The surface that this minibinder covered on its target, a DinB superfamily protein from Planctomycetota, was mostly helical. Glycines and an alanine left room for large side chains to lie close to the helical backbone, while charged residues and loops lined the edges.

Target sequence: MISTKQLIEELQLNERLAMGLIDTIPAERFTEQPMGIRNHPAWILGHLRVSENTVYGLLTGGKSVCSEEEIAKFKVGSEPIADASMYPEKTELVEGYLEMHRLLIGALEDALPEVFTKKMDVERLISRFPTYGMFLVHVLAGHEGYHLGQLSTWRRVAGLASE

Starting binder, 85 residues: MDFFDFLKLNDFGFKDLDDFFKNHYEDFDLDYDEIKKSLEKFKNGELNEKEYYKFLNIVEGFFYYFYFRYKILGKDKPKFFLFFL

Co-folded model of the target and the binder:
Amino acid sequence: MISTKQLIEELQLNERLAMGLIDTIPAERFTEQPMGIRNHPAWILGHLRVSENTVYGLLTGGKSVCSEEEIAKFKVGSEPIADASMYPEKTELVEGYLEMHRLLIGALEDALPEVFTKKMDVERLISRFPTYGMFLVHVLAGHEGYHLGQLSTWRRVAGLASE
Amino acid sequence: MDFFDFLKLNDFGFKDLDDFFKNHYEDFDLDYDEIKKSLEKFKNGELNEKEYYKFLNIVEGFFYYFYFRYKILGKDKPKFFLFFL
């Protein structure tokens, strides 16, 4: 059974892994696409924040901390551009990612256990996610994990991984 | 042995990757047909260096996708996790 404690621990673990990788990436390289890798660190951090803002809304009855402009820049389907002027600075991106984690942890602490078994009622999600719990696991564990793996590979291909 | 050598020797994870792509490829801005071609080239050892790193970028993402989900869902870890742990 999905638990609030497990999801909070997962967010905290992912955050530590993310910061360990990001701390090794110079700010001026945040939009590079080495070997043609599409998703760069600037896009990944914004994308995680925007994607997780959707879960925040589900947990809080519709709250959002992302503007329409921010969502359009980082949503699924948006194109990462290898041009730093198109993105917030590294510090701002990191702060936004960490803020979303804090908001999600607070929302999870306030959530009733029944939210995890609630039948999915968002039309575009029903066919793939029977319950809110399955969507939360997909986004907060799976999707975040996926992009951390991309960040890890990006860092290695960029020549920033040490032996 | 690197990660791709492990996958080729064990043929492990290809079904899980295919099942994932069928159900979720749009969430990750992926083209299902292109991924299937890349997976087949990987199985046959036909990826060039650029193709290899682009595919590795996707596959390492999926490794962590499944790893963290298994932690939450309490399922047995796929054997390919042992290569990295």

The binder laid its fourth helix along this surface and added contacts from its second helix and the loop after it. Every structure and every effect on binding described here was computed, not measured. Each mutant was made from, and compared with, the best design so far, called the baseline. All changes were in the binder.

The first mutant combined H24I, D29Q and F68K. H24 had hydrogen-bonded to target R128, loop residue D29 had formed a salt bridge with target R38, and F68, in the fourth helix, had rested against target E10, L13, L17, A141 and G145. The changes seemed to leave predicted affinity lower. K68 gained polar contacts with target E10 and N14 but lost the leucines, I24 lost the hydrogen bond, and Q29 reached target R38 without a salt bridge. The new polar contacts probably did not repay these losses, though no single change could be blamed.

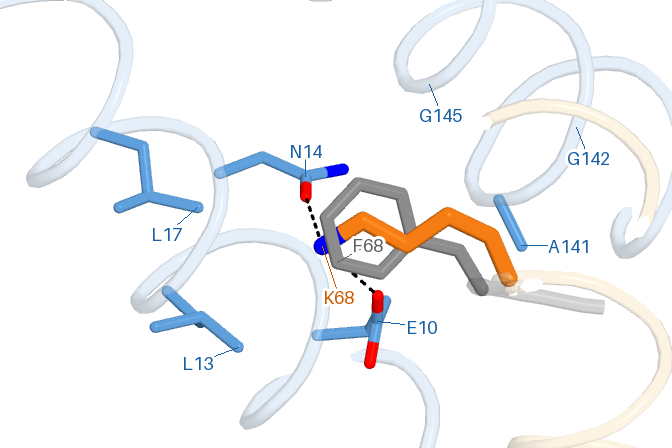
F68K beside target E10, L13, L17, A141 and G145, with the old side chain gray, the new one orange and target residues blue. Dashes in these pictures mark polar contacts in a single prediction; only those that persist from model to model count as bonds in the text.

Next came I58V and P78G. I58, in the fourth helix, had only grazed target Y146, and P78 sat in a loop without lasting target contact. On evaluation, this mutant was predicted to bind about as strongly as the baseline, which was retained. V58 still grazed the tyrosine and G78 made no stable contact, so the interface presumably had little to lose.

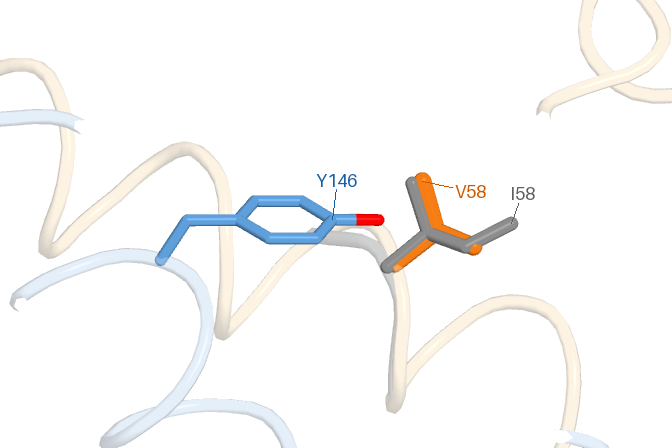
I58V beside target Y146.

E26A, I58T and F68T were tried together. E26 and I58 had merely brushed target V76 and Y146, respectively, whereas F68 had covered the patch around target L13 and L17. As far as predicted binding went, the combination was detrimental. T68 hydrogen-bonded to the backbone of target A141 but no longer reached the leucines or G145, and the other changed positions stayed marginal. Losing the large nonpolar ring was a plausible cause, although it was again not isolated.

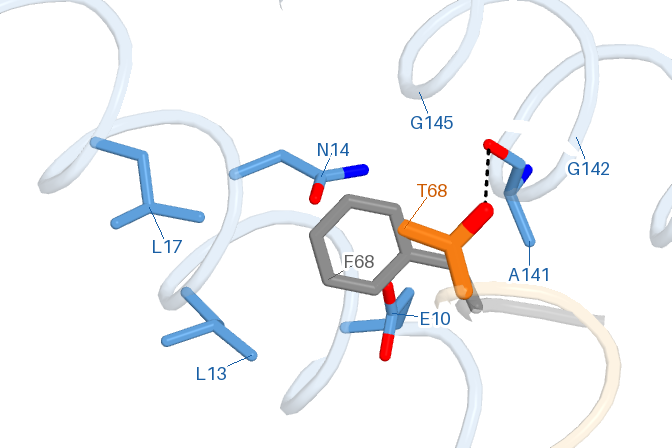
F68T with target E10, L13, L17, A141 and G145.

K71E reversed the charge of a fourth-helix lysine that had paired with target E10. Compared with the baseline, it was predicted to roughly preserve affinity, and it was not adopted. E71 scarcely met target E10, while binder N23 gained a backbone hydrogen bond to target R128 and binder Y64 reached target L148. Either the salt bridge was worth little, as is common where water competes for the charges, or these gains offset its loss.

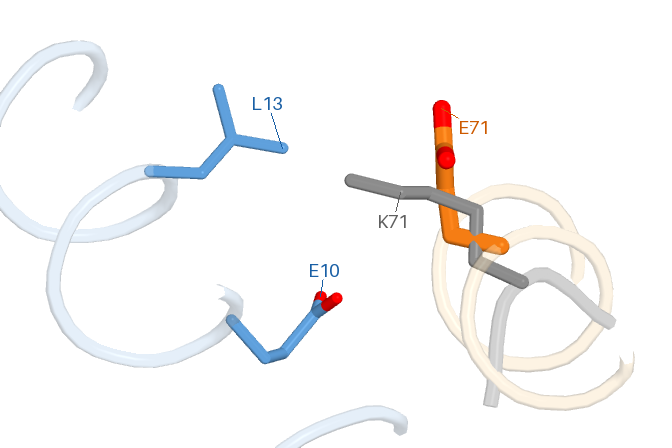
K71E near target E10 and L13.

Another mutant carried K50Y, F62K and F68Y, all in the fourth helix. K50 had leaned on target M35, F62 had skimmed target Y146, and F68 had occupied the leucine patch. The predicted call was greatly reduced binding. The binder could not be placed reliably on the target, so there were no contacts to explain it. A hydroxyl at 68 might have fitted poorly, or a charge at 62 might have disturbed the binder's own packing, but both ideas were conjecture.

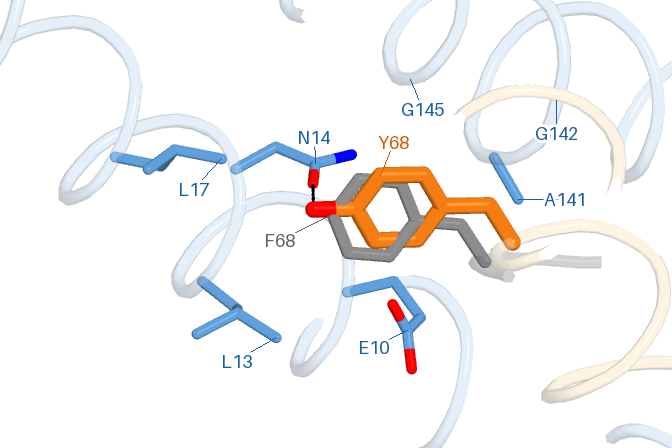
F68Y with target E10, L13, L17, A141 and G145.

Y65F removed the hydroxyl from a fourth-helix tyrosine that had hydrogen-bonded to target H138 and lain against it and G142. Modelled binding came out essentially unaltered, and the baseline stood. F65 kept that packing and also touched target Y146, which suggested that the ring mattered more than the hydrogen bond.

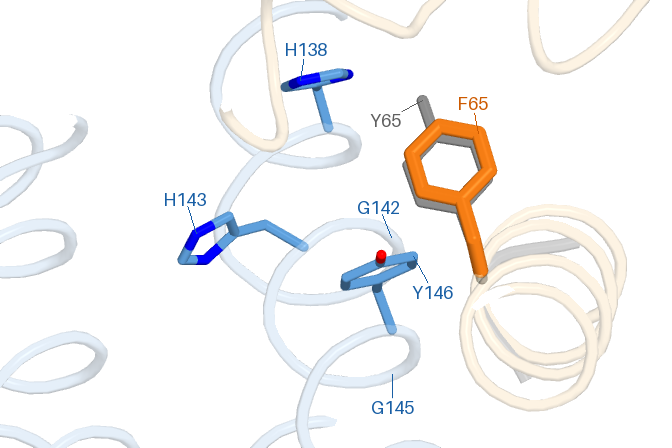
Y65F among target H138, G142 and Y146.

K50E and K54Q replaced lysines early in the fourth helix that had touched target loop residues M35 and G36, respectively. The pair appeared to leave predicted affinity higher, and this mutant became the baseline. E50 stayed against target M35, while Q54 hydrogen-bonded to that residue's backbone and lay along target G36 and I37. A neutral amide suits exposed backbone and may have explained the gain, but less positive charge near target R38 could also have helped.

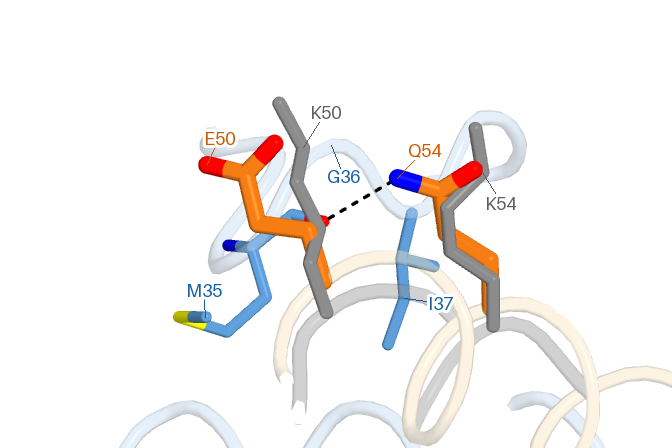
K54Q and K50E against target M35, G36 and I37.

E50D and E60V followed. E50 had touched target M35, and E60, midway along the fourth helix, had hydrogen-bonded to target S152 and T153 and formed a salt bridge with target R156. Once evaluated, this binder was expected to bind more weakly than the baseline. V60 touched only target G149. D50 met target M35 and G36, while binder Q54 lost its hold on them and bonded to the backbone of target R38 instead. The cost may have come from this rearrangement, from the small valine, or from both.

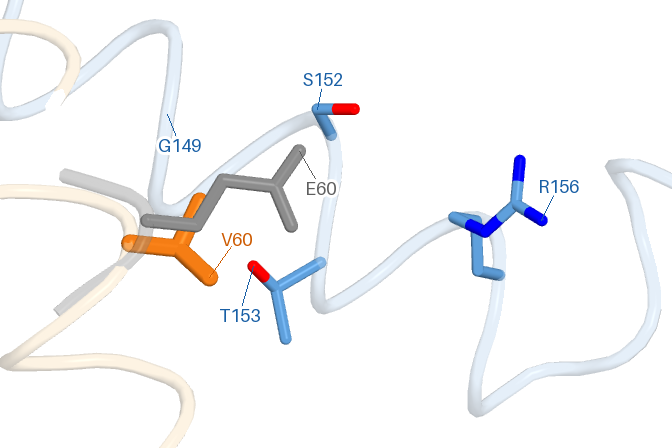
E60V with target G149, S152, T153 and R156.

D29F was paired with Y53M. D29 had bridged to target R38 and contacted target V76 and G77, while Y53, in the fourth helix, had lain against target M35 and V157. For binding the target, the pair was computed to be detrimental. M53 kept the same partners, but F29 found no stable contact, and binder D27 lost its hydrogen bond to target H138. The loop change looked the likelier culprit, since a phenyl ring cannot replace a carboxylate's polar interactions.

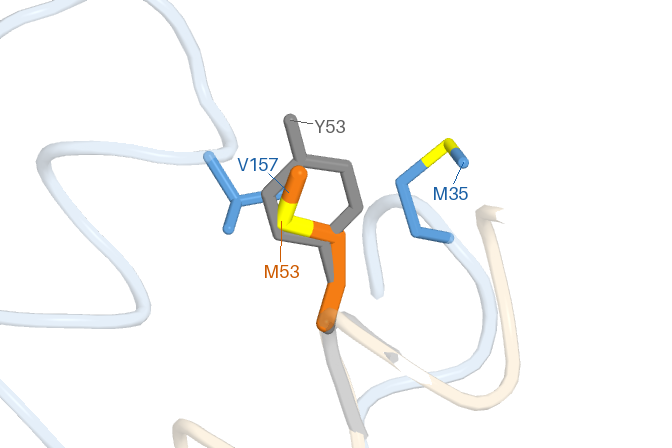
Y53M against target M35 and V157.

E60I, on its own, replaced the glutamate that had engaged target S152, T153 and R156. Relative to the baseline, it was predicted to keep affinity about level, and it was not carried forward. I60 touched only target G149, as valine had. The polar contacts therefore seemed dispensable, and the earlier loss with E50D and E60V more likely reflected the aspartate or something particular to valine.

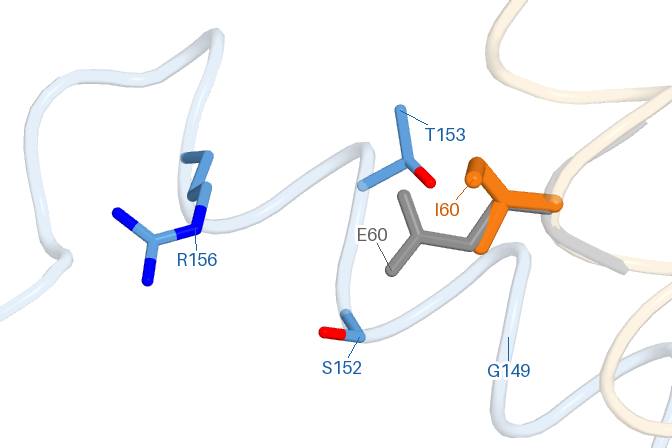
E60I with target G149, S152, T153 and R156.

L56I and I72M exchanged nonpolar side chains in the fourth helix. L56 had rested on target T153, and I72 on target Q6, E10 and V137. The prediction was no real effect on binding, so the baseline remained. I56 made only glancing contact, whereas M72 reached target L7 and A141 and made a backbone hydrogen bond to target Q6. Binder L73 slipped off target V137, and the gains and losses may have cancelled.

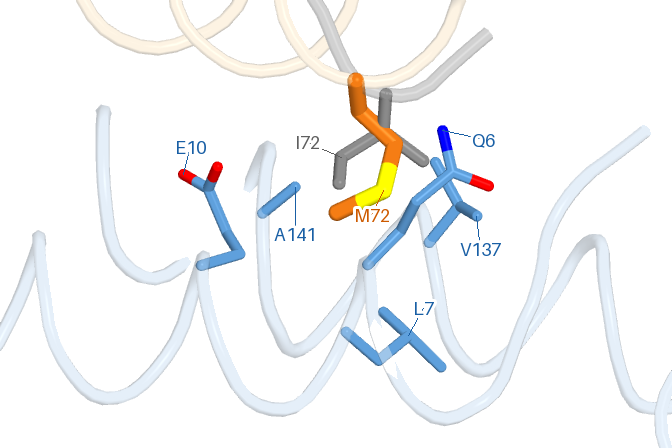
I72M among target Q6, L7, E10, V137 and A141.

F62I, K71R and L85F came as a set. F62 had by now settled against target Y146, K71 had paired with target E10, and L85, at the chain's end, had no persistent partner. The model returned improved binding, and all three changes entered the baseline. I62 kept the tyrosine contact, F85 remained unengaged, and R71 kept the salt bridge while also touching target L13. Arginine's longer reach may have helped, but similar leucine contact had appeared in neutral mutants, so the contacts did not fully explain the gain.

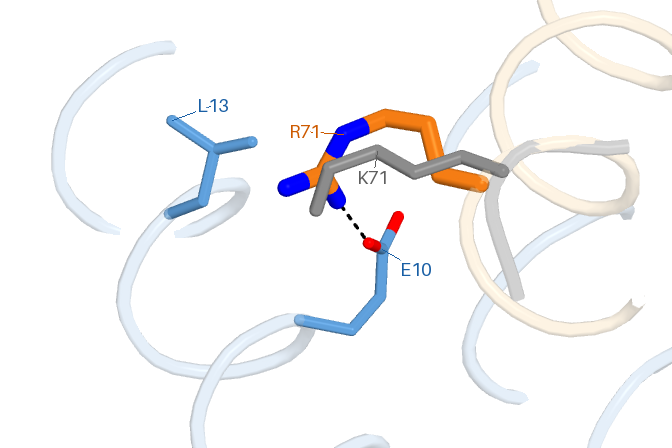
K71R beside target E10 and L13.

The next changes were D27N and E50Y. Loop residue D27 had formed a salt bridge with target R128 and a hydrogen bond to target H138, and E50 had touched target M35. These changes seemed to leave computed affinity lower. N27 hardly reached the arginine and lost the histidine, while Y50 lay against target M35 and G36. Asparagine is close to aspartate in shape, so the charge probably held those loop contacts, though Y50 could have shared the blame.

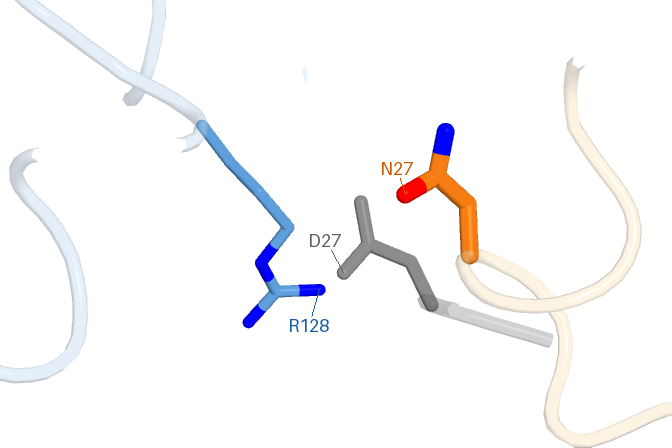
D27N near target R128, with the old binder laid onto the new pose.

I58L was combined with Y64V. I58 had been at the fringe of target Y146, and Y64, in the fourth helix, had covered target G145 and G149. Evaluation predicted weaker binding than the baseline's. L58 made firmer contact with the tyrosine, but V64 reached only target G145. Glycine has no side chain to offer, so a broad ring probably covered this stretch better than short valine, which is also less comfortable in a helix. Neither change was tested alone.

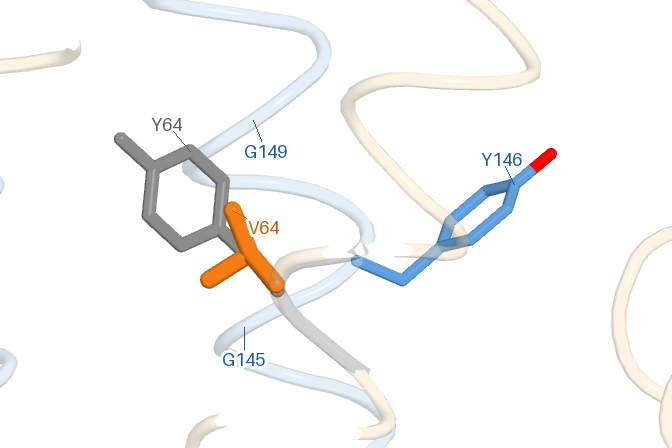
Y64V over target G145, Y146 and G149.

Y65H put histidine in place of the tyrosine that had bonded to target H138 and covered target G142. In terms of predicted binding, it was severely detrimental. H65 hydrogen-bonded to the backbone of target G142 and touched target Y146, but left target H138. Binder F20 also lost target Y146, and binder F28 lost target H138 and H143. Since phenylalanine had been tolerated, this site apparently needed a larger, less polar ring than histidine's.

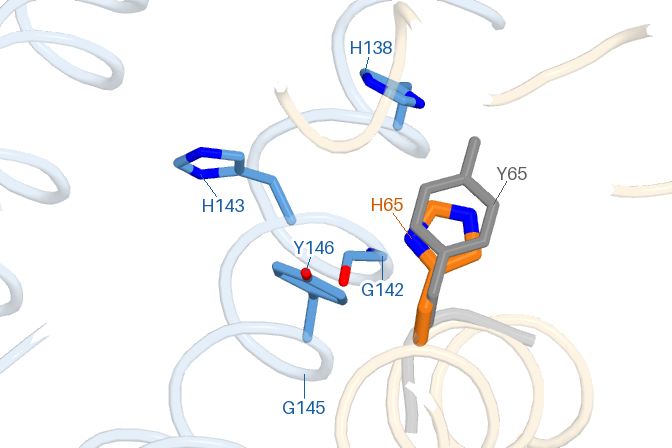
Y65H among target H138, G142, H143 and Y146.

F20M altered a second-helix residue that had leaned on target Y146. Against the baseline, it was predicted to leave affinity about the same, and it was not kept. M20 had no consistent target contact, binder F28 again lost the target histidines, and binder D29 lost its salt bridge. The contacts did not explain this tolerance, but it hinted that the similar losses around Y65H had not been that mutant's main problem.

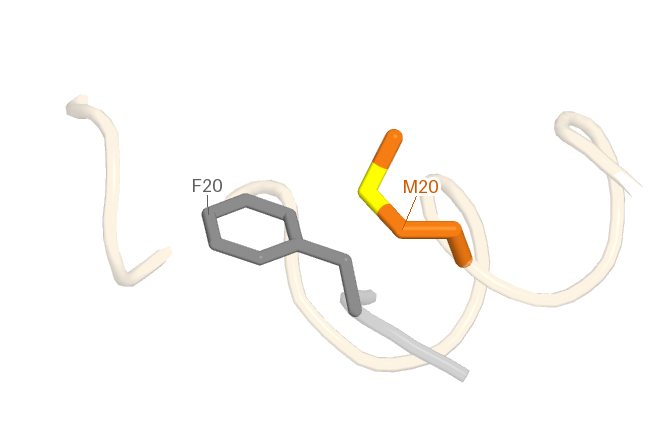
F20M, with the old binder laid onto the new pose and no target residue close enough to draw.

H24N changed a second-helix histidine that, in this baseline, had only brushed target R128 and H138. The predicted call was enhanced binding, and the mutant became the baseline. N24 hydrogen-bonded to target H138. Elsewhere, binder D5 gained a salt bridge with target R156, while binder E60 lost its hydrogen bonds. The gain belonged to this single change, plausibly because the compact amide met the target histidine at a better distance and angle.

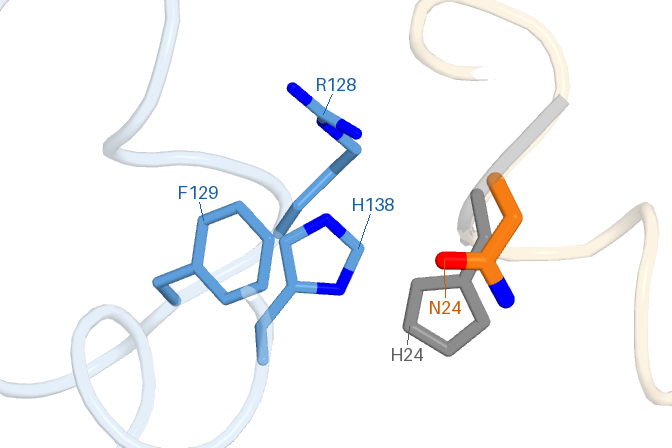
H24N with target R128, F129 and H138.

E50K, I58K and R71K placed lysines along the fourth helix. E50 had touched target M35, I58 had grazed target Y146, and R71 had paired with target E10. Modelled binding was impaired, and the baseline was kept. Each lysine retained its predecessor's contact, so the local contacts offered no explanation. Undoing parts of earlier gains may have cost something, as may putting a charge at the formerly nonpolar position 58.

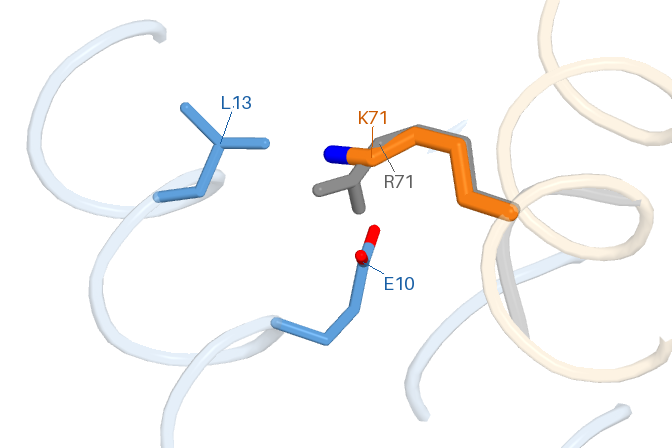
R71K beside target E10 and L13.

The best design overall carried H24N, K50E, K54Q, F62I, K71R and L85F. It was predicted to bind far better than the starting design, and its interface was modelled with confidence.

Final binder: MDFFDFLKLNDFGFKDLDDFFKNNYEDFDLDYDEIKKSLEKFKNGELNEEEYYQFLNIVEGIFYYFYFRYRILGKDKPKFFLFFF

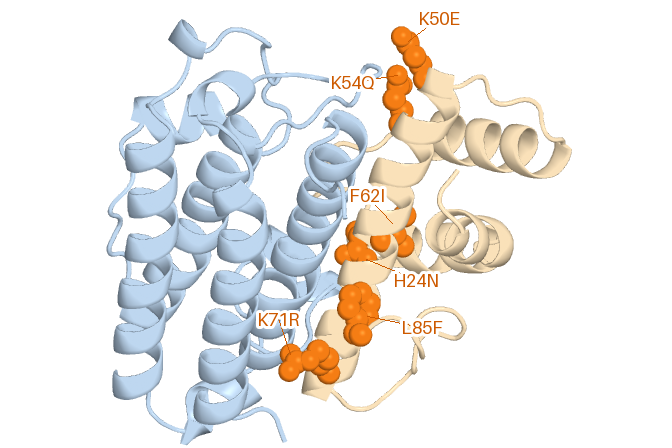
The whole final complex, with the target pale blue, the binder pale orange and the side chains that differ from the start as orange spheres.

Taken together, the predictions favored a binder helix that laid aromatic rings on the target's glycine-rich helical face: Y64 over target G145 and G149, tyrosine or phenylalanine at 65 against target H138 and G142, and F68 by target A141 and L17. Histidine at 65 was the clearest thing to avoid. Valine at 64 and lysine, threonine or tyrosine at 68 also appeared only in poorer mutants, though always alongside other changes.

Around that core, the predictions favored asparagine at binder position 24 for target H138. With less certainty, because the changes came in groups, they favored aspartates at 27 and 29 for target R128 and R38, E50 with Q54 along the target's M35 loop, and R71 near target E10, accompanied by I62 and F85. They leaned toward keeping binder positions 58 and 62 nonpolar and free of lysine. Positions 60 and 71 each gave up a salt bridge at little predicted cost, so the target appeared to care more about well-placed rings and particular polar partners than about pairing every charge.